Student: The target is the bacterial flagellar protein FlgN: MIKNLLEKKLALLEELKGQLQEQAKAVDEDDEPLLSRILDAKEKVIESLIKDDRELDKQVAALDEKNRVAIANRLQEIGIQIEKETEKIAEMENDCEKKLMNERFDLFEKMKSLKNGRTLLKGYGSSPRIKPKFKGSI

The starting binder is: MITREEVDAAYREARERISRAEGYSEEASEMLDELYEIYREGVVPPEEAESLHRKIGVYFALLASHSPEYREKLRRVLGLR

The two are predicted to dock like this:
């Protein structure tokens, strides 16, 4: 039934929104194992949304015009809520992309700082006896 | 504390994630190789080693999650252009 598919869509969107909130926290805490689990779960929710939309399209296409109008009127409130959640999720994904660019910038600045220290250490000491912690194949 | 085996595993995992990325792959690959070189030379202070390892992991996890396939699926689900 179309109503049940819309209710499921809304529930999946609310789950996705919650996952995006947890994702942002995992990024802020530099918790990569948690982040990876959230991203995997998020992909499954997105696949479920795609499947739900496909079924919804099929059931809507099977309705005549009278029943389409009747259903659109009856389900207007849940449709508005879905639109509202969709807009919020799009905003959160845009914020995620901004975080990606910030993480890239932070890594670039950290690398420059470490390389500057390495350069000074090598020039100043000129000693091969510095014992690196990660000697070997790394 | 980071072991050699953990660094090697993280490097291999990050390389795999880069292979799925678009738009950032060349730069991310250069950054990853440079970071791995710094670890190999042993100039990373121990307290920074764990922080840097986590930041690398976060960056590449986010990069992989923004693959072209993911963005297309998301756009479809959200009805966005």
């Amino acid at each position: 039934m179309i109503k049940n598919l819309l209710e499921k869509k809304l529930a999946l969107l609310e789950e996705l929104k919650g996952q995006l909130q947890e994702q942002a926290k995992a990024v802020d805490e530099d918790d990569e194992p948690l982040l990876s689990r959230i991203l995997d779960a998020k992909e499954k929710v997105i696949e479920s949304l795609i499947k739900d939309d496909r079924e919804l399209d099929k059931q809507v296409a099977a309705l005549d015009e009278k029943n389409r109008v009747a259903i659109a009127n009856r389900l207007q409130e849940i449709g508005i809520q879905i639109e509202k959640e969709t807009e919020k999720i799009a905003e959160m994904e845009n914020d995620c992309e901004k975080k990606l660019m910030n993480e890239r910038f932070d890594l670039f600045e950290k690398m420059k700082s470490l390389k500057n220290g390495r350069t000074l250490l090598k020039g100043y000491g000129s000693s091969p006896r510095i014992k690196p912690k990660f000697k070997g194949s790394i | 504390m980071i072991t050699r085996e953990e660094v090697d595993a993280a490097y291999r995992e990050a390389r795999e994630r880069i292979s799925r990325a678009e738009g950032y792959s060349e730069e991310a690959s250069e950054m990853l190789d440079e970071l791995y070189e710094i670890y190999r030379e042993g100039v990373v202070p121990p307290e920074e080693a764990e922080s840097l390892h986590r930041k690398i992991g976060v960056y590449f996890a986010l990069l992989a999650s923004h693959s072209p396939e993911y963005r297309e699926k998301l756009r479809r689900v959200l009805g966005l252009r």

Tutor: Every structure and binding effect here is inferred by computation, not observed.

Student: What does the replacement Arg17→Ser do in the binder's first helix?

Tutor: The candidate is predicted to bind about as tightly as the starting design, which remains the baseline. Arg17 forms a salt bridge with target Glu32 and a hydrogen bond to target Ser36. The shorter serine keeps neither, so these links seem dispensable here.

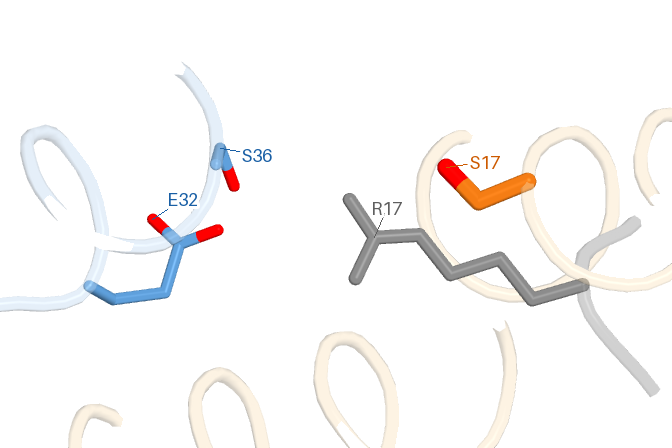
Arg17→Ser beside target Glu32 and Ser36, with the old side chain gray, the new one orange and target residues blue. Each close-up shows one of several predicted models, with close polar atoms joined by dashes; a bond that most other predictions lack is treated as absent in the text.

Student: How about Tyr39→Val in helix 2 with Pro46→Trp in helix 3?

Tutor: Predicted binding is essentially unchanged, so neither is kept. Both positions lack lasting contact with FlgN before and after, and even the large tryptophan finds no partner.

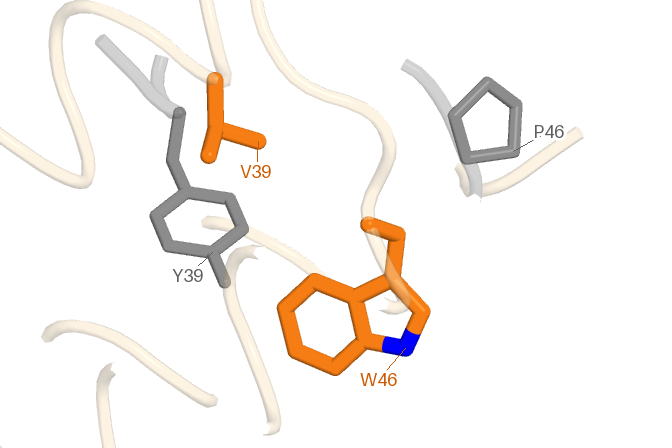
Tyr39→Val and Pro46→Trp, with no target residue near enough to draw.

Student: And His66→Tyr in helix 3 with Lys73→Arg in helix 4?

Tutor: This candidate is predicted to bind more tightly and becomes the baseline. His66 rests against target Cys96. Tyrosine keeps that contact, adds packing against target Glu93, and hydrogen-bonds to target Gln23, Lys42 and Glu93. Its longer reach and hydroxyl plausibly suit this polar cluster. Arg73 retains lysine's contact with target Ile50 and salt bridge to Glu47, while adding a bridge to target Glu43. Either replacement, or both, could account for the gain.

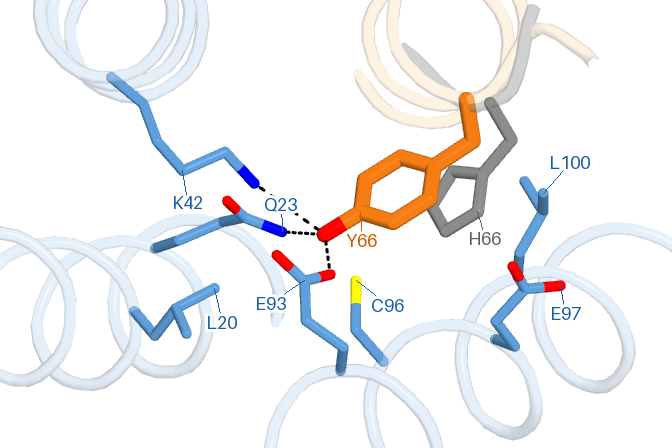
His66→Tyr among target residues including Gln23, Lys42, Glu93 and Cys96.

Student: What follows from Tyr39→Lys with Arg73→Tyr?

Tutor: The pair is predicted to bind more weakly and is dropped. Binder position 39 still has no partner. Tyr73 lies against target Leu49 and Ile50 but, being uncharged, gives up the bridges to target Glu43 and Glu47. The binder shifts, and its Tyr66 loses the bond to target Gln23. The lost charge pairing is a plausible cause, though Lys39 may contribute.

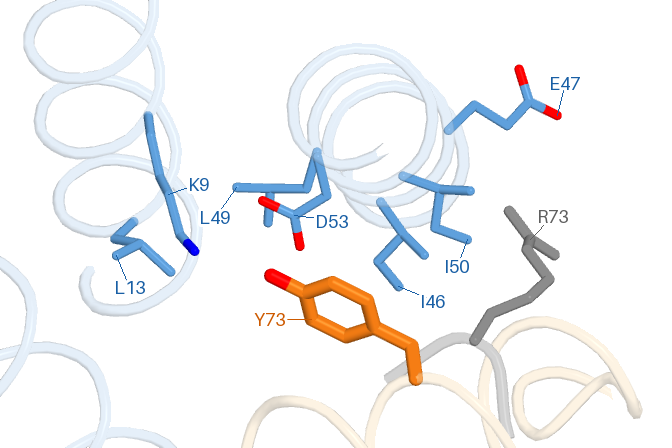
Arg73→Tyr near target Glu47, Leu49 and Ile50.

Student: Suppose Tyr39→Ile accompanies Pro46→Trp.

Tutor: Binding is predicted to stay about level, and the baseline stands. As with valine, neither position engages the target consistently, which probably leaves added hydrophobic surface little to do.

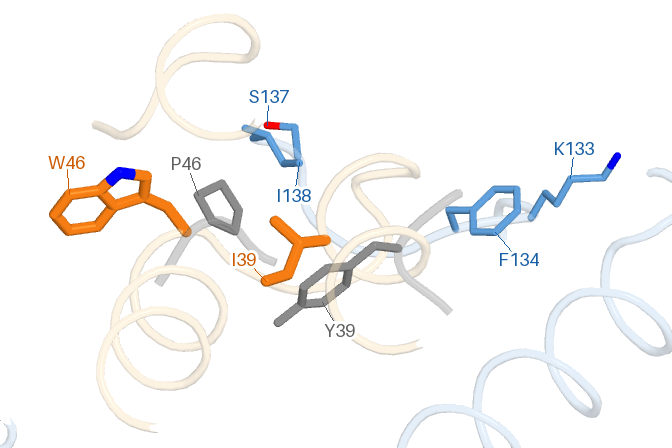
Tyr39→Ile and Pro46→Trp with target Lys133, Phe134, Ser137 and Ile138.

Student: What about Thr3→Ala near the N-terminus and Arg40→Leu in helix 2?

Tutor: There is no clear change in predicted binding, so neither carries forward. Binder position 3 makes no lasting contact in either form. Arg40 only grazes target Phe134, and leucine loses that apparently unimportant touch.

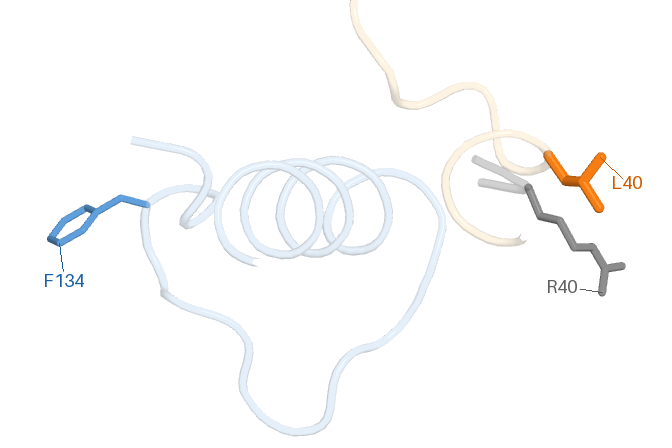
Arg40→Leu with target Phe134.

Student: Does Val43→Glu, in the loop after helix 2, matter?

Tutor: It is predicted to bind much like the baseline, which stays. Valine leans on target Arg118. Glutamate could pair with that positive charge, but the repositioned binder makes a backbone hydrogen bond there instead. Nearby opposite charges do not guarantee a salt bridge.

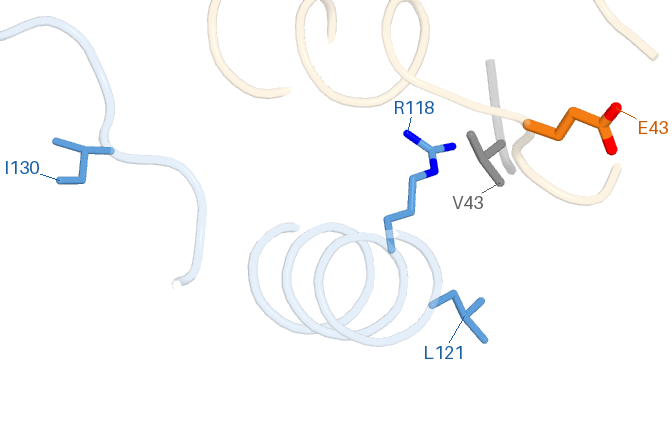
Val43→Glu near target Arg118, Leu121 and Ile130.

Student: And shortening an acid in helix 2, Glu41→Asp?

Tutor: Predicted binding holds steady, and Glu41 stays. Both acids lie against target Arg118 and form a salt bridge with it, so either length appears to serve.

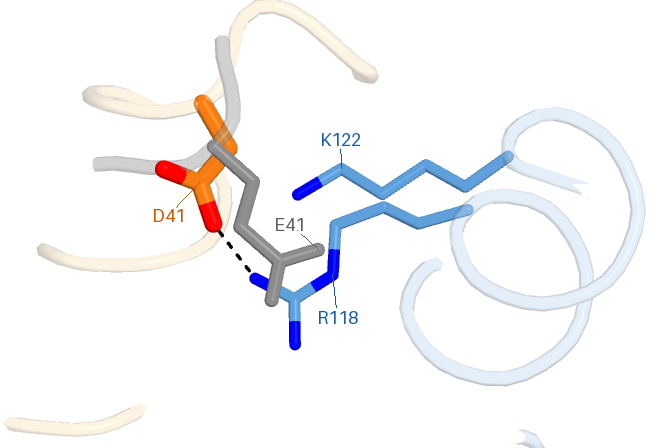
Glu41→Asp beside target Arg118 and Lys122.

Student: What happens with Val7→Asp in helix 1?

Tutor: The candidate is predicted to bind comparably and is not adopted. Valine touches target Phe134, whereas the charged aspartate has no regular partner. That hydrophobic contact with FlgN's tail seems to add little.

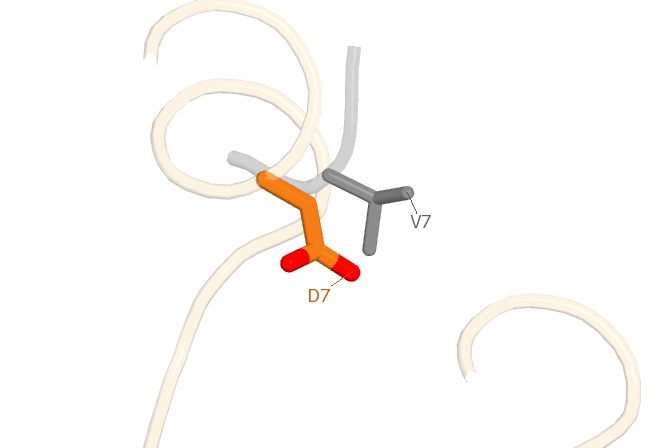
Val7→Asp, with no target residue close enough to show.

Student: How does Ile2→Leu fare, at the N-terminus?

Tutor: It makes no appreciable difference to predicted binding, so Ile2 remains. Leucine reaches target Pro132, where isoleucine has no stable contact. Again, touching the tail seems to matter little.

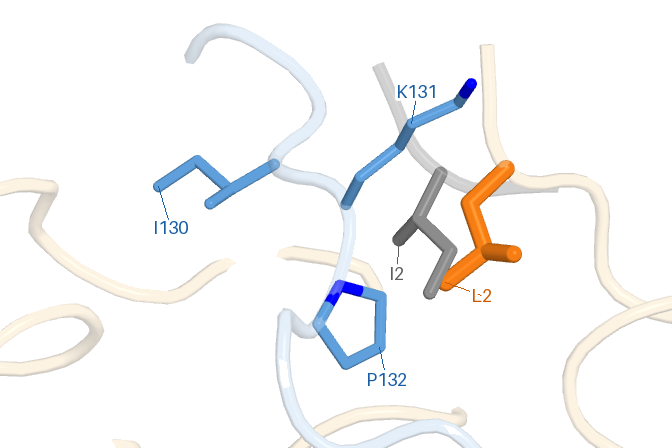
Ile2→Leu near target Ile130, Lys131 and Pro132.

Student: What about Ile38→Phe in helix 2?

Tutor: The binder is predicted to bind more tightly, and Phe38 joins Tyr66 and Arg73 in the baseline. Isoleucine contacts target Met111 and Leu114, while the ring also reaches Lys115 and Arg118. A broad nonpolar face probably suits both the hydrophobic residues and the long carbon stems of the basic ones. The binder also resettles, bringing its Arg17 to target Ser36, Leu39 and Asp40, so the benefit may not all be local.

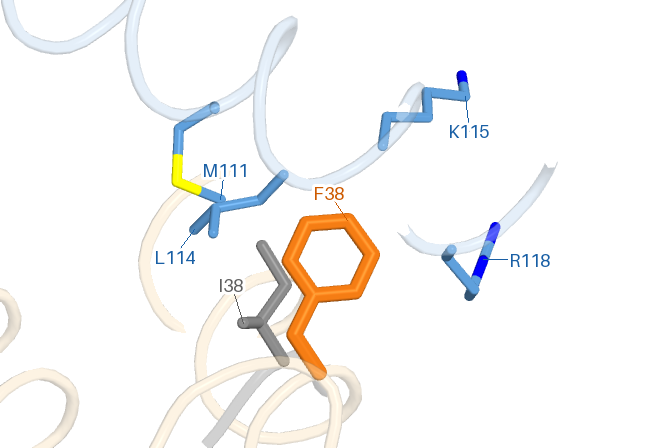
Ile38→Phe against target Met111, Leu114, Lys115 and Arg118.

Student: And Glu30→Arg with Phe38→Ile, both in helix 2?

Tutor: Together they are predicted to bind more weakly, so the baseline holds. Binder position 30 has no consistent partner with either charge. Ile38 keeps target Met111, Leu114 and Lys115 but misses Arg118, and binder Arg17 leaves target Leu39 and Asp40. Since phenylalanine alone improves on isoleucine in the predictions, its removal is the likelier cause.

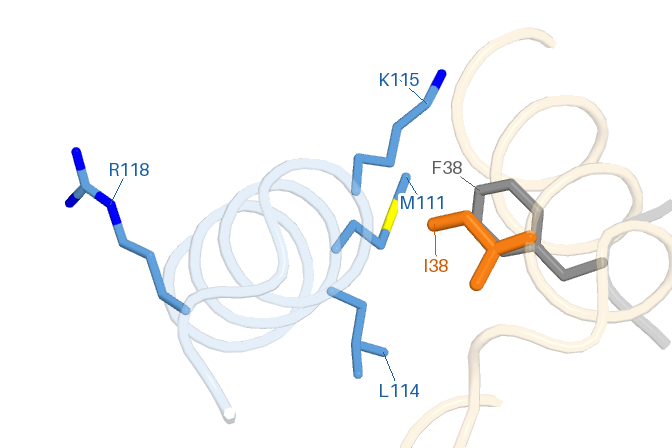
Phe38→Ile beside target Met111, Leu114, Lys115 and Arg118.

Student: What do Val58→Thr and Leu63→Asn do in helix 3?

Tutor: This candidate is predicted to bind more weakly and is set aside. Val58 sits against target Glu32, Leu35 and Ser36, whereas threonine meets target Val27 and Asp30 as the binder moves. Leu63 covers target Leu100, Met101 and Arg104, but asparagine merely brushes Leu100. Polar groups probably serve this largely hydrophobic surface poorly, though the two effects cannot be separated.

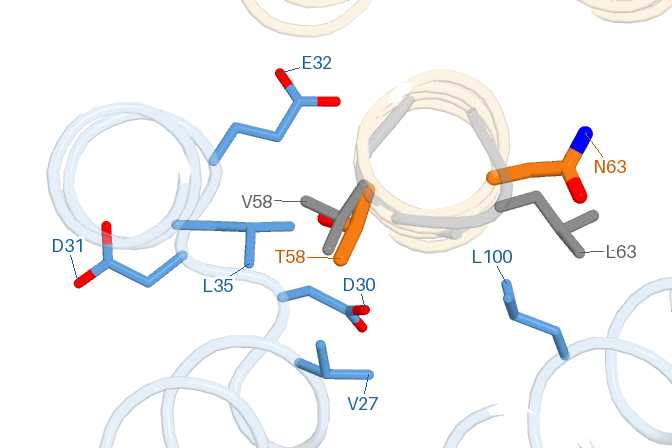
Val58→Thr and Leu63→Asn near target Val27, Asp30, Leu35 and Leu100.

Student: How about Val43→Leu in the loop with Ala61→Gly in helix 3?

Tutor: The pair is predicted to bind more weakly, and neither is kept. Val43 now touches target Leu114 and Arg118, and leucine retains only Arg118. Alanine and glycine both just skim target Leu39. Farther away, binder Leu78 and Leu80 lose hydrophobic contacts. Glycine may loosen the helix, but the local contacts do not settle the cause.

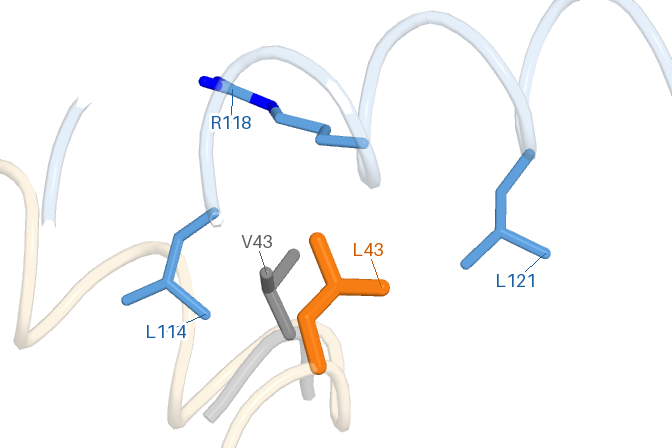
Val43→Leu near target Leu114, Arg118 and Leu121.

Student: What of Tyr59→Arg with Phe60→Val, also in helix 3?

Tutor: These are predicted to make the candidate bind more weakly, so both aromatics stay. Tyr59 hydrogen-bonds to target Asp30 and lies against Leu35, Leu100 and Glu103. Arginine gains salt bridges to Asp30 and Glu103 and a bond to the backbone of target Val27, but loses Leu35. Val60 gives up phenylalanine's contact with target Arg104, and the binder shifts. The new charge pairs apparently fail to make up for losing the rings.

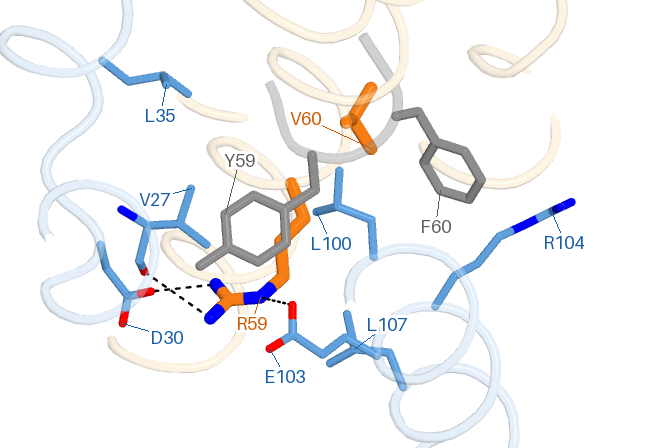
Tyr59→Arg and Phe60→Val near target Asp30, Leu35, Glu103 and Arg104.

Student: And Leu62→Ala in the same helix?

Tutor: It is predicted to bind about as well, and Leu62 is retained. Leucine touches target Leu35, Leu39 and Leu100, and alanine loses only Leu39. As the binder adjusts, its Tyr66 bonds to target Glu93 and its Arg73 pairs with target Glu43, perhaps compensating.

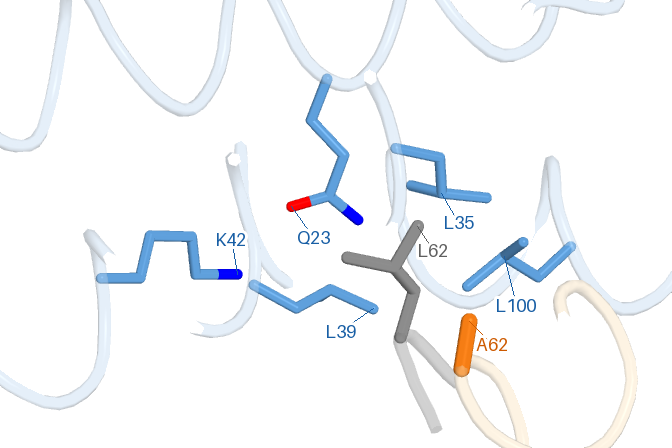
Leu62→Ala among target Leu35, Leu39 and Leu100.

Student: What happens with Phe38→Tyr in helix 2 and Glu48→Ala in helix 3?

Tutor: The candidate is predicted to bind far more weakly and is discarded. Tyrosine keeps target Met111 and Lys115 but loses Leu114 and Arg118, while alanine removes the salt bridge to target Lys110. The binder also changes position. The added hydroxyl may fit this patch poorly, but the missing bridge could matter as much.

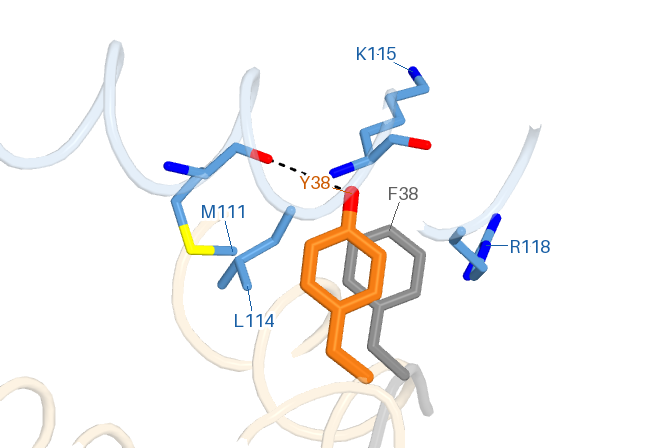
Phe38→Tyr beside target Met111, Leu114, Lys115 and Arg118.

Student: And Leu52→Val with Leu62→Phe, both in helix 3?

Tutor: This pair is predicted to bind much more weakly, leaving the baseline in place. Valine preserves leucine's contact with target Lys110. Phe62 keeps target Leu100 but loses Leu35 and Leu39, and in the shifted complex binder Ser65 no longer bonds to target Lys42. Since alanine is tolerated at 62, crowding by the ring is a reasonable guess, although Val52 is never tested alone.

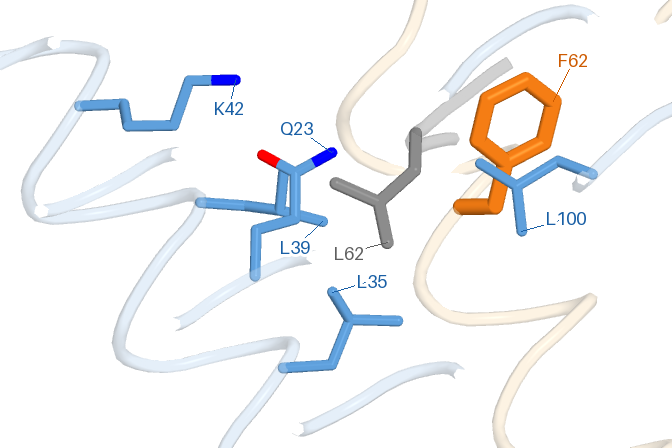
Leu62→Phe among target Leu35, Leu39, Lys42 and Leu100.

Student: Which design comes out best overall?

Tutor: The one carrying Ile38→Phe, His66→Tyr and Lys73→Arg. It is predicted to bind far more tightly than the start, with a confidently modelled interface.

Its sequence is: MITREEVDAAYREARERISRAEGYSEEASEMLDELYEFYREGVVPPEEAESLHRKIGVYFALLASYSPEYRERLRRVLGLR

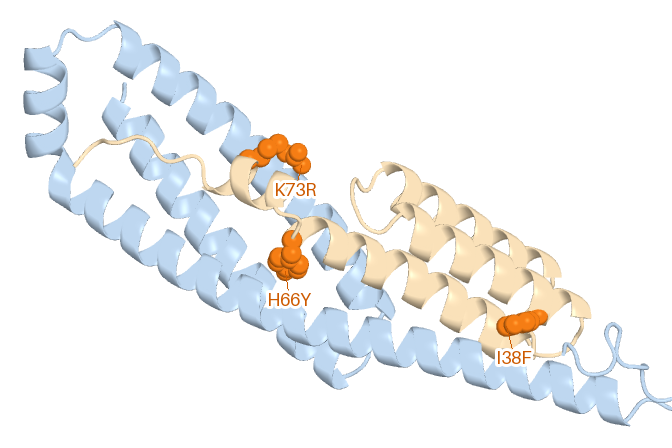
The final complex, with the target pale blue, the binder pale orange and side chains that differ from the start as orange spheres.

Student: So what does FlgN want from a binder?

Tutor: The predictions favor phenylalanine at binder position 38, spanning target Met111, Leu114, Lys115 and Arg118. That is the only gain traced to a single replacement. Along helix 3, they favor nonpolar side chains at 58 and 63, aromatics at 59 and 60, and a nonpolar residue no larger than leucine at 62. Together these cover the surface around target Leu35, Leu100 and Arg104.

They also favor Tyr66, bonding to target Gln23 and Lys42, together with Arg73, although the latter's salt bridges come and go and the final model retains only its contact with target Ile50. Binder acids at 41 and 48 pair with target Arg118 and Lys110, and binder Leu78 and Leu80 add hydrophobic contacts around target Val60, though those leucines are never varied.

Changes near the binder's N-terminus or against FlgN's tail offer little. The predictions argue against making helix 3's hydrophobic face polar, removing the charge at 73 or combining Leu43 with Gly61, and most strongly against Tyr38 with Ala48 and Phe62 with Val52. All of those warnings rest on paired replacements.